User: The target is a gamma-butyrobetaine hydroxylase-like N-terminal domain-containing protein from Thermoflexus.

Target sequence: MPARVRMDPETRTVIVEWPDGFRRTFSWSRLRAACPCALCRAEAQHAREDPLFLRPQPDDTLVDFAYVGNYAVRFFWGDGHSSGLYTWRYLRDLDSE

Starting binder: SNYDYGLFDPDNEDDIRDIAQYFVQNDLAGKFEVEAEILREDAGVEEEHLEDFREFMRKAREMMEEMLRRRRLQ

The predicted pose of the binder on its target:
Amino acid sequence: MPARVRMDPETRTVIVEWPDGFRRTFSWSRLRAACPCALCRAEAQHAREDPLFLRPQPDDTLVDFAYVGNYAVRFFWGDGHSSGLYTWRYLRDLDSE
Amino acid sequence: SNYDYGLFDPDNEDDIRDIAQYFVQNDLAGKFEVEAEILREDAGVEEEHLEDFREFMRKAREMMEEMLRRRRLQ
């Protein structure tokens, strides 16, 4: 079974609950910063390698989400960005360092 | 993990269609191999599931290409 996703606009968070009972709450800002699309990955890599790189300030207003198969969720942002495909494993591991 | 809610079942046509549609909607056909590898990494596809993942994505690519052919003929 896929994870379940819920938006909370009052706290500007997303709650993700996996079938094993594990639950994580992500701020919209965190999810936008962690967008795994190719462009966002390239920007994150550039920022990590060059401390003088001024990272863009993307719109982190979450408009909606949609499931993609049983493998992932897609988030739709207020600036029209929606190309990130967040797998359940990616979300599970996001802050586990 | 013993339990993998992200298994890529190459016989699940609805899930294959969802990925194919995602690629079409985001203009990713020209980057299919790169995006498929990102998906493999982000899903944490274990070695025991790699053959199923590859077959799933092969079918997704075929379906994506068919969707694009139909769009051009409309």
């Amino acid at each position: 079974m896929p994870a379940r996703v819920r938006m909370d606009p009052e706290t500007r968070t997303v709650i993700v609950e996996w079938p094993d009972g594990f639950r994580r709450t992500f701020s919209w800002s965190r999810l936008r910063a962690a967008c795994p699309c190719a462009l966002c990955r390239a920007e994150a890599q550039h920022a990590r390698e060059d401390p003088l790189f001024l990272r863009p300030q993307p719109d982190d207003t979450l408009v909606d989400f949609a499931y993609v198969g049983n493998y992932a969720v897609r988030f739709f942002w207020g600036d029209g960005h929606s190309s990130g495909l967040y797998t359940w494993r990616y979300l599970r591991d996001l802050d586990s360092e | 993990s013993n339990y993998d809610y992200g298994l890529f079942d190459p016989d699940n046509e609805d899930d294959i269609r969802d990925i194919a549609q995602y690629f079409v909607q985001n203009d990713l056909a020209g980057k299919f191999e790169v995006e498929a590898e990102i998906l493999r990494e982000d899903a944490g596809v274990e070695e025991e599931h790699l053959e199923d993942f590859r077959e799933f994505m092969r079918k997704a690519r075929e379906m994506m290409e068919e969707m694009l052919r139909r769009r051009r003929l409309q």

Expert: All structures and binding effects here are computed predictions, not experimental measurements.

User: What does the binder swap Asp15Phe do?

Expert: This mutant is predicted to bind far more weakly. Asp15, in helix 1, rests against the target's Gly69 and Tyr71. The mutant has no reliable placement, perhaps because the ring crowds that target loop.

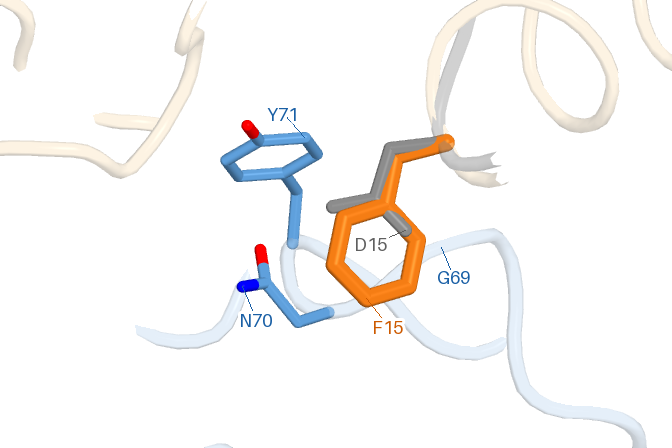
Asp15Phe overlaid on the parent pose near target Gly69, Asn70 and Tyr71, with the old side chain gray, the new orange and target residues blue. Only one of the repeated predictions is pictured each time, with dashes for its possible hydrogen bonds; the description keeps to bonds found in a majority of the models.

User: And Asp15Glu?

Expert: The modelled interface deteriorates, leaving the pose uncertain. Glutamate keeps the charge but adds a carbon, suggesting that length matters beside target Gly69.

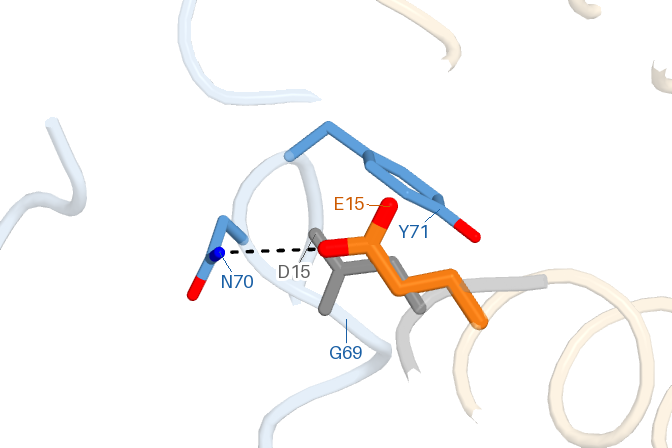
Asp15Glu beside target Gly69, Asn70 and Tyr71.

User: What about Ala43Asp, in helix 2?

Expert: Predicted binding weakens. Ala43 sits against target Thr87, where a larger, charged group may be hard to accommodate, though the mutant's contacts are unresolved.

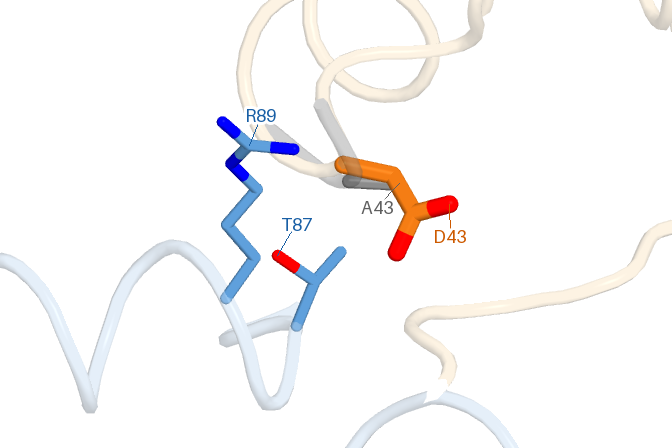
Ala43Asp with target Thr87 and Arg89.

User: How does Ile38Asp fare?

Expert: The modelled interface deteriorates sharply, and no dependable pose emerges. Ile38, in helix 2, lies against target Ala38 and Arg41. Aspartate could in principle pair with arginine, but it gives up the nonpolar surface that probably supports this contact.

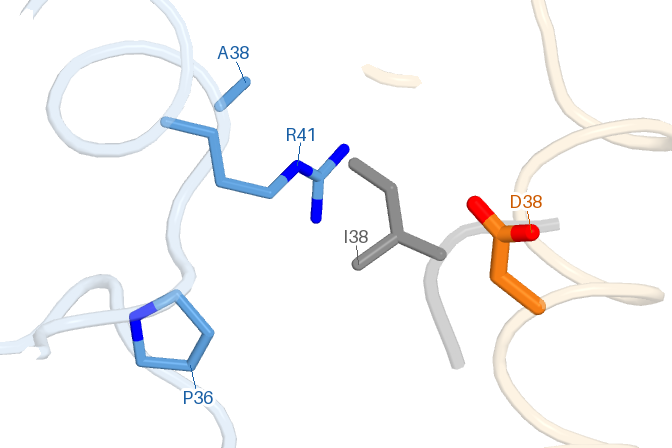
Ile38Asp near target Pro36, Ala38 and Arg41.

User: What if Phe8Ile and Tyr22Arg come together?

Expert: This mutant is predicted to bind much more weakly and cannot be placed reliably. The binder's loop residue Phe8 meets target Tyr71. Tyr22, in helix 1, lies against target Arg74, Ser83 and Leu85 and hydrogen-bonds to the Ser83 backbone. Both rings are lost, and the new arginine might repel Arg74, but the effects cannot be separated.

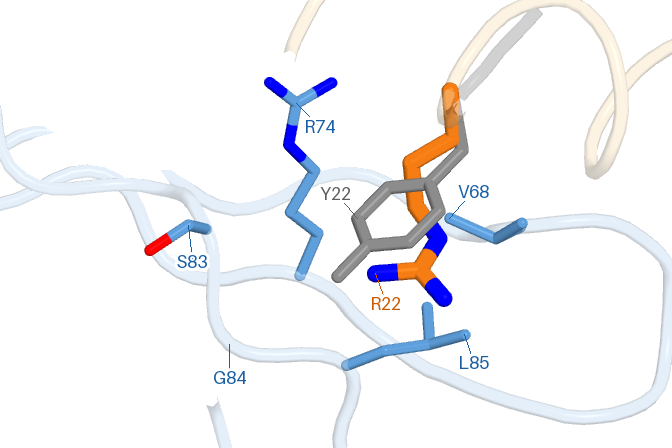
Tyr22Arg overlaid on the parent pose among target Val68, Arg74, Ser83, Gly84 and Leu85.

User: And Phe8Asp with Glu35Asp?

Expert: Predicted binding is far weaker, with no trustworthy pose. The first swap removes the ring against target Tyr71, while the second shortens a helix 2 residue that only grazes target Ala38. Losing the ring seems the likelier cause, but neither swap is isolated.

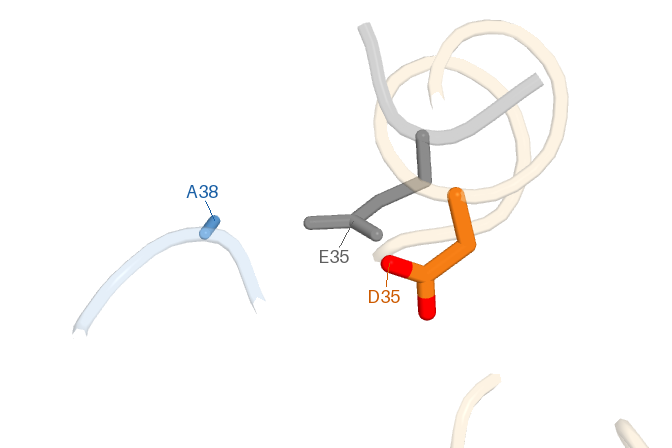
Glu35Asp beside target Ala38.

User: What about Phe8His with Gln25Asp?

Expert: The modelled interface deteriorates, and the new contacts are uncertain. Histidine offers target Tyr71 a more polar ring. Gln25, in helix 1, hydrogen-bonds to target Arg74, which aspartate may be too short to reach. Either swap could be responsible.

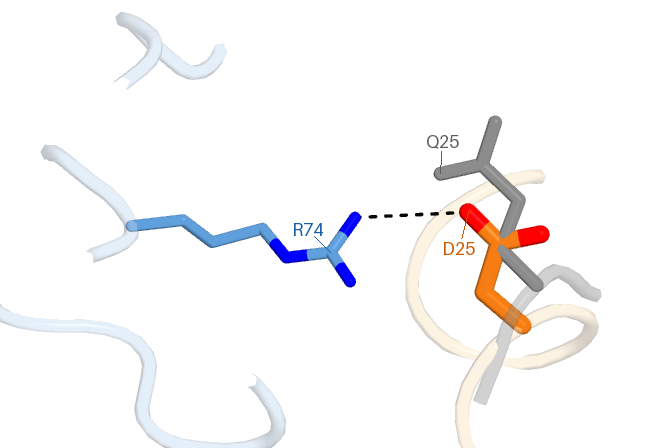
Gln25Asp with target Arg74.

User: How do Leu7Ser and Phe8Leu do together?

Expert: The mutant is expected to bind far more weakly. In the parent sequence, Leu7 brushes target Asn70 and Tyr71, next to Phe8. Trimming both loop side chains may leave Tyr71 poorly covered, though there is no reliable pose to confirm it.

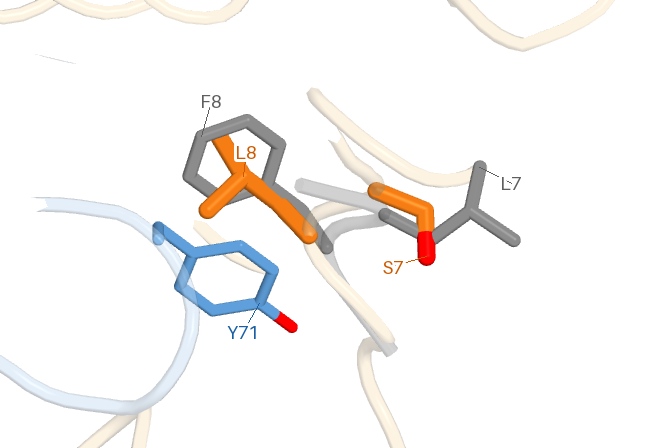
Leu7Ser and Phe8Leu overlaid on the parent pose beside target Tyr71.

User: And Leu39Trp?

Expert: The modelled interface deteriorates greatly. Leu39, in helix 2, lightly touches target Leu85 and Thr87. Tryptophan may be too bulky for that space, and the binder no longer settles into a clear position.

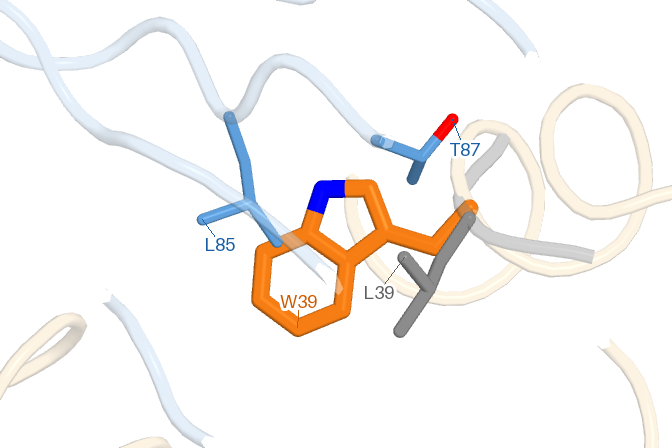
Leu39Trp near target Leu85 and Thr87.

User: What does Ile38Ser do?

Expert: It weakens predicted binding and leaves the pose in doubt. Serine is neutral, so charge alone seems insufficient to explain the losses at this position. Like aspartate, it lacks isoleucine's hydrocarbon bulk for target Ala38 and Arg41.

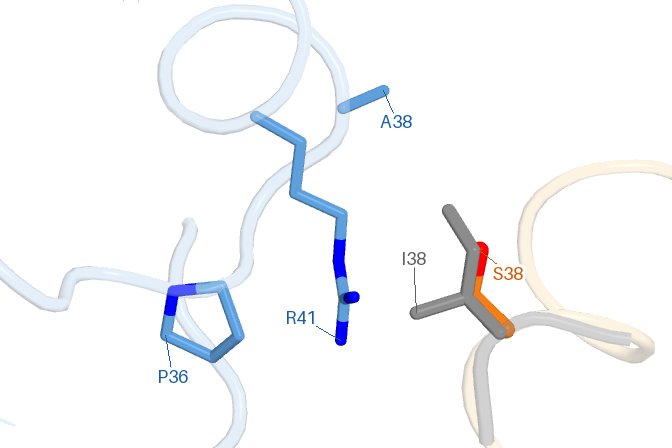
Ile38Ser with target Pro36, Ala38 and Arg41.

User: What about Tyr5Asp?

Expert: Predicted binding is essentially unchanged, so the parent sequence stays. The loop residue Tyr5 only skims target Tyr71 and Trp88, and aspartate makes no lasting contact. There is apparently little to lose here in this background.

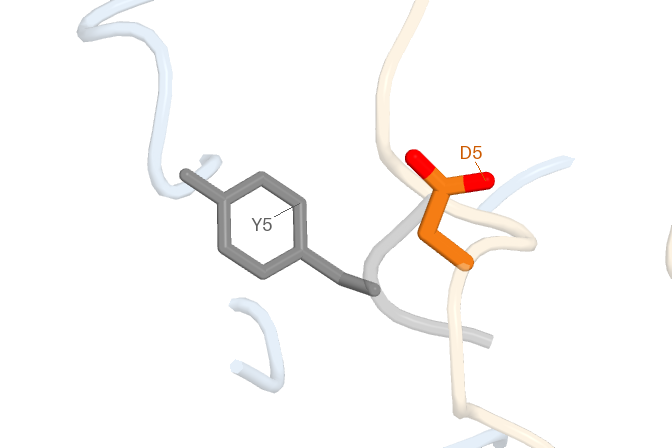
Tyr5Asp, with the old binder overlaid on the new pose and no target residue close enough to draw.

User: And Tyr22Phe with Leu39Thr?

Expert: This mutant is predicted to bind more tightly and becomes the parent sequence. Phe22 gives up the hydrogen bond to target Ser83 but still lies against Arg74, Ser83 and Leu85, and adds Gly84. Thr39 settles against target Leu85, which leucine only grazed. Elsewhere, binder Ile19 gains contact with Leu85, and binder Asn26 hydrogen-bonds to the target's Ser82 backbone. Smaller side chains may let the helices seat closer, but neither swap can take sole credit.

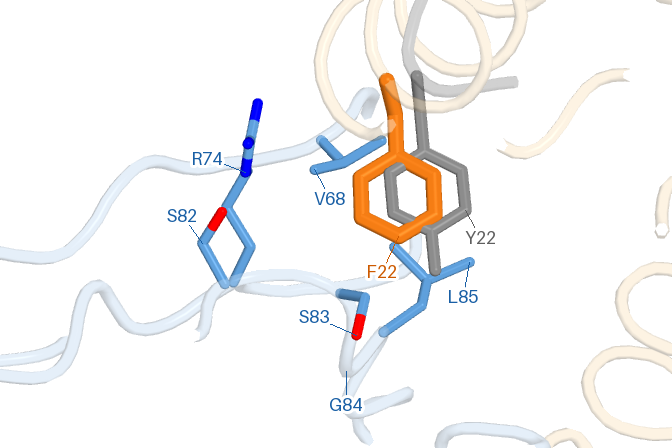
Tyr22Phe among target Val68, Arg74, Ser82, Ser83, Gly84 and Leu85.

User: What do Asp4Tyr and Ala43Ser do to that parent sequence?

Expert: The modelled interface deteriorates severely. The loop residue Asp4 is in marginal contact with target Met1, and tyrosine finds no steady partner. Ala43 rests on target Thr87, whereas serine only skims Thr87 and Arg89. Binder Tyr5 also loses the contact it has with Arg89 in this parent. Polarity at position 43 may be unwelcome, as Ala43Asp suggests, though Asp4Tyr could contribute.

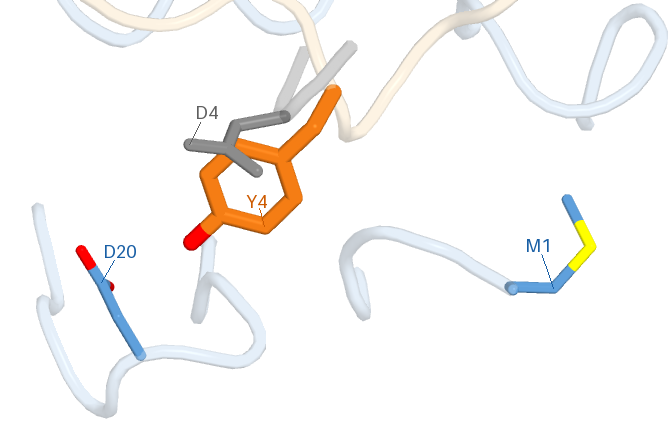
Asp4Tyr near target Met1 and Asp20.

User: How about Leu28Tyr?

Expert: Predicted binding holds about level, and the swap is not kept. Leu28, in a loop, hardly reaches target Ser83, while tyrosine lies against it and hydrogen-bonds to its backbone. However, binder Asn26 loses a hydrogen bond to target Ser82, which may cancel the gain.

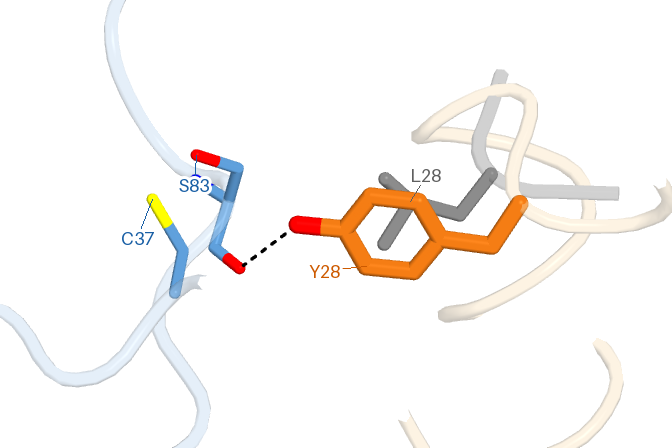
Leu28Tyr with target Cys37 and Ser83.

User: And Gln25Glu?

Expert: The modelled interface improves, and the swap joins the parent sequence. Glutamine's hydrogen bond to target Arg74 becomes a salt bridge. Glutamate has the same reach and adds a complementary charge, which probably explains the gain.

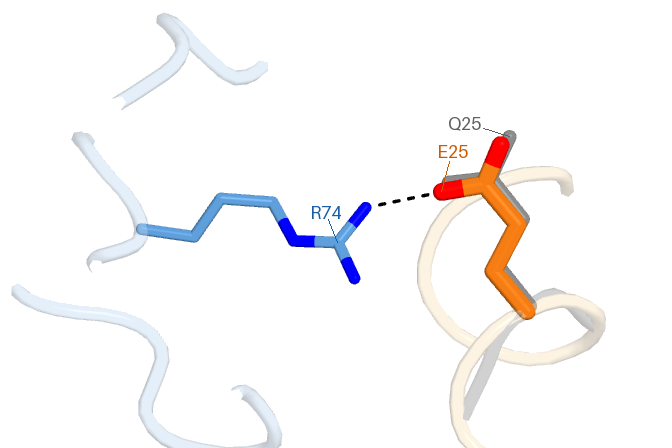
Gln25Glu beside target Arg74.

User: What about Asp18Asn with Phe22Asp?

Expert: The mutant is predicted to bind far more weakly, with no credible placement. Asp18, in helix 1, contacts target Val68 and Gly69 and hydrogen-bonds to the Gly69 backbone, a bond asparagine might alter. Phe22Asp replaces a ring against target Leu85 with a small charged group. That looks more disruptive, but the swaps are not tested apart.

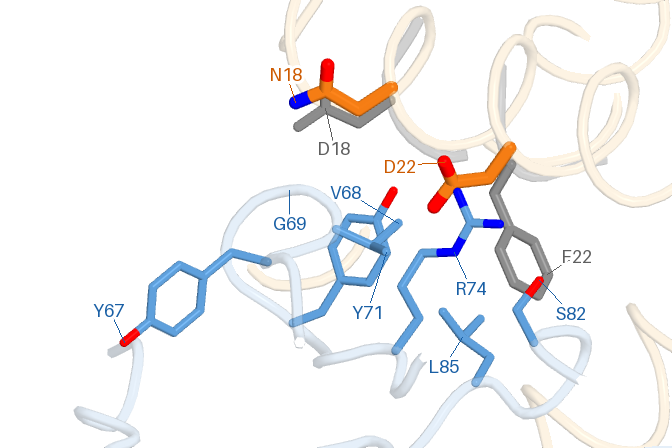
Phe22Asp and Asp18Asn overlaid on the parent pose near target Val68, Gly69, Tyr71, Arg74 and Leu85.

User: What does Ile19Leu do?

Expert: It tightens predicted binding and is carried forward. Ile19, in helix 1, touches target Tyr71 and Leu85, while leucine keeps only Tyr71, so the contacts do not explain the gain. Leucine's greater preference for helices is one possibility.

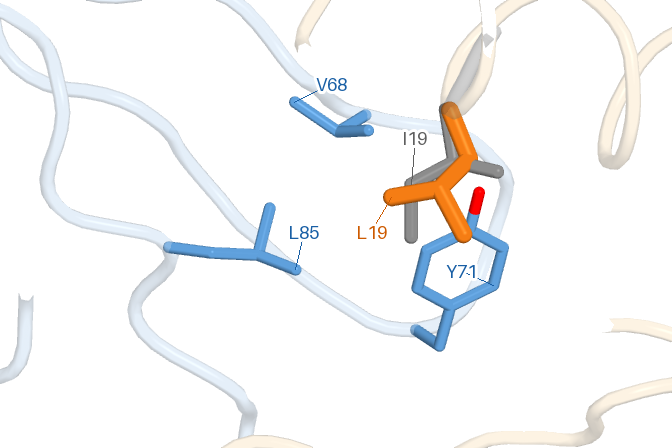
Ile19Leu with target Val68, Tyr71 and Leu85.

User: Which design comes out best overall?

Expert: The one carrying Ile19Leu, Tyr22Phe, Gln25Glu and Leu39Thr, which is predicted to bind far more tightly than the start, with a confidently modelled interface.

Its sequence is: SNYDYGLFDPDNEDDIRDLAQFFVENDLAGKFEVEAEITREDAGVEEEHLEDFREFMRKAREMMEEMLRRRRLQ

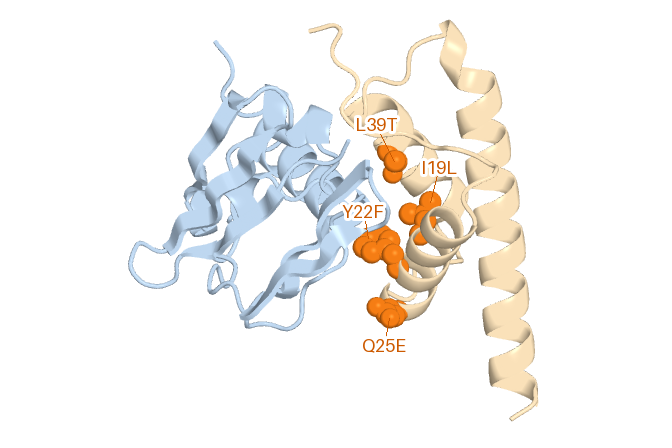
The whole final complex, with the target pale blue, the binder pale orange and side chains that differ from the start as orange spheres.

User: What does this target want from a binder?

Expert: The predictions favor nonpolar cover for target Tyr71, supplied by binder Phe8, Leu19 and Phe56. Nearby, short polar side chains suit the target's loop: binder Asp15 hydrogen-bonds to target Asn70, and binder Asp18 to the target's Gly69 backbone.

They also favor an aromatic ring at binder position 22, over target Val68, Arg74 and Ser83 through Leu85, paired with a compact threonine at 39. Binder Glu25 supplies the charge and reach for Arg74, while binder Asn26 hydrogen-bonds to target Ser82 and Ser83.

On helix 2, the preference is for hydrophobic Ile38 and small Ala43. Between them, binder Asp42 forms a salt bridge with target Arg41 and backbone hydrogen bonds to target Thr87 and Tyr90, although no swap tests it.

The predictions argue against larger side chains at binder position 15, tryptophan at 39, and small polar or acidic residues at 38 and 43. Replacing Phe8 or putting a charge at 22 also looks unfavorable, though that evidence comes only from paired swaps.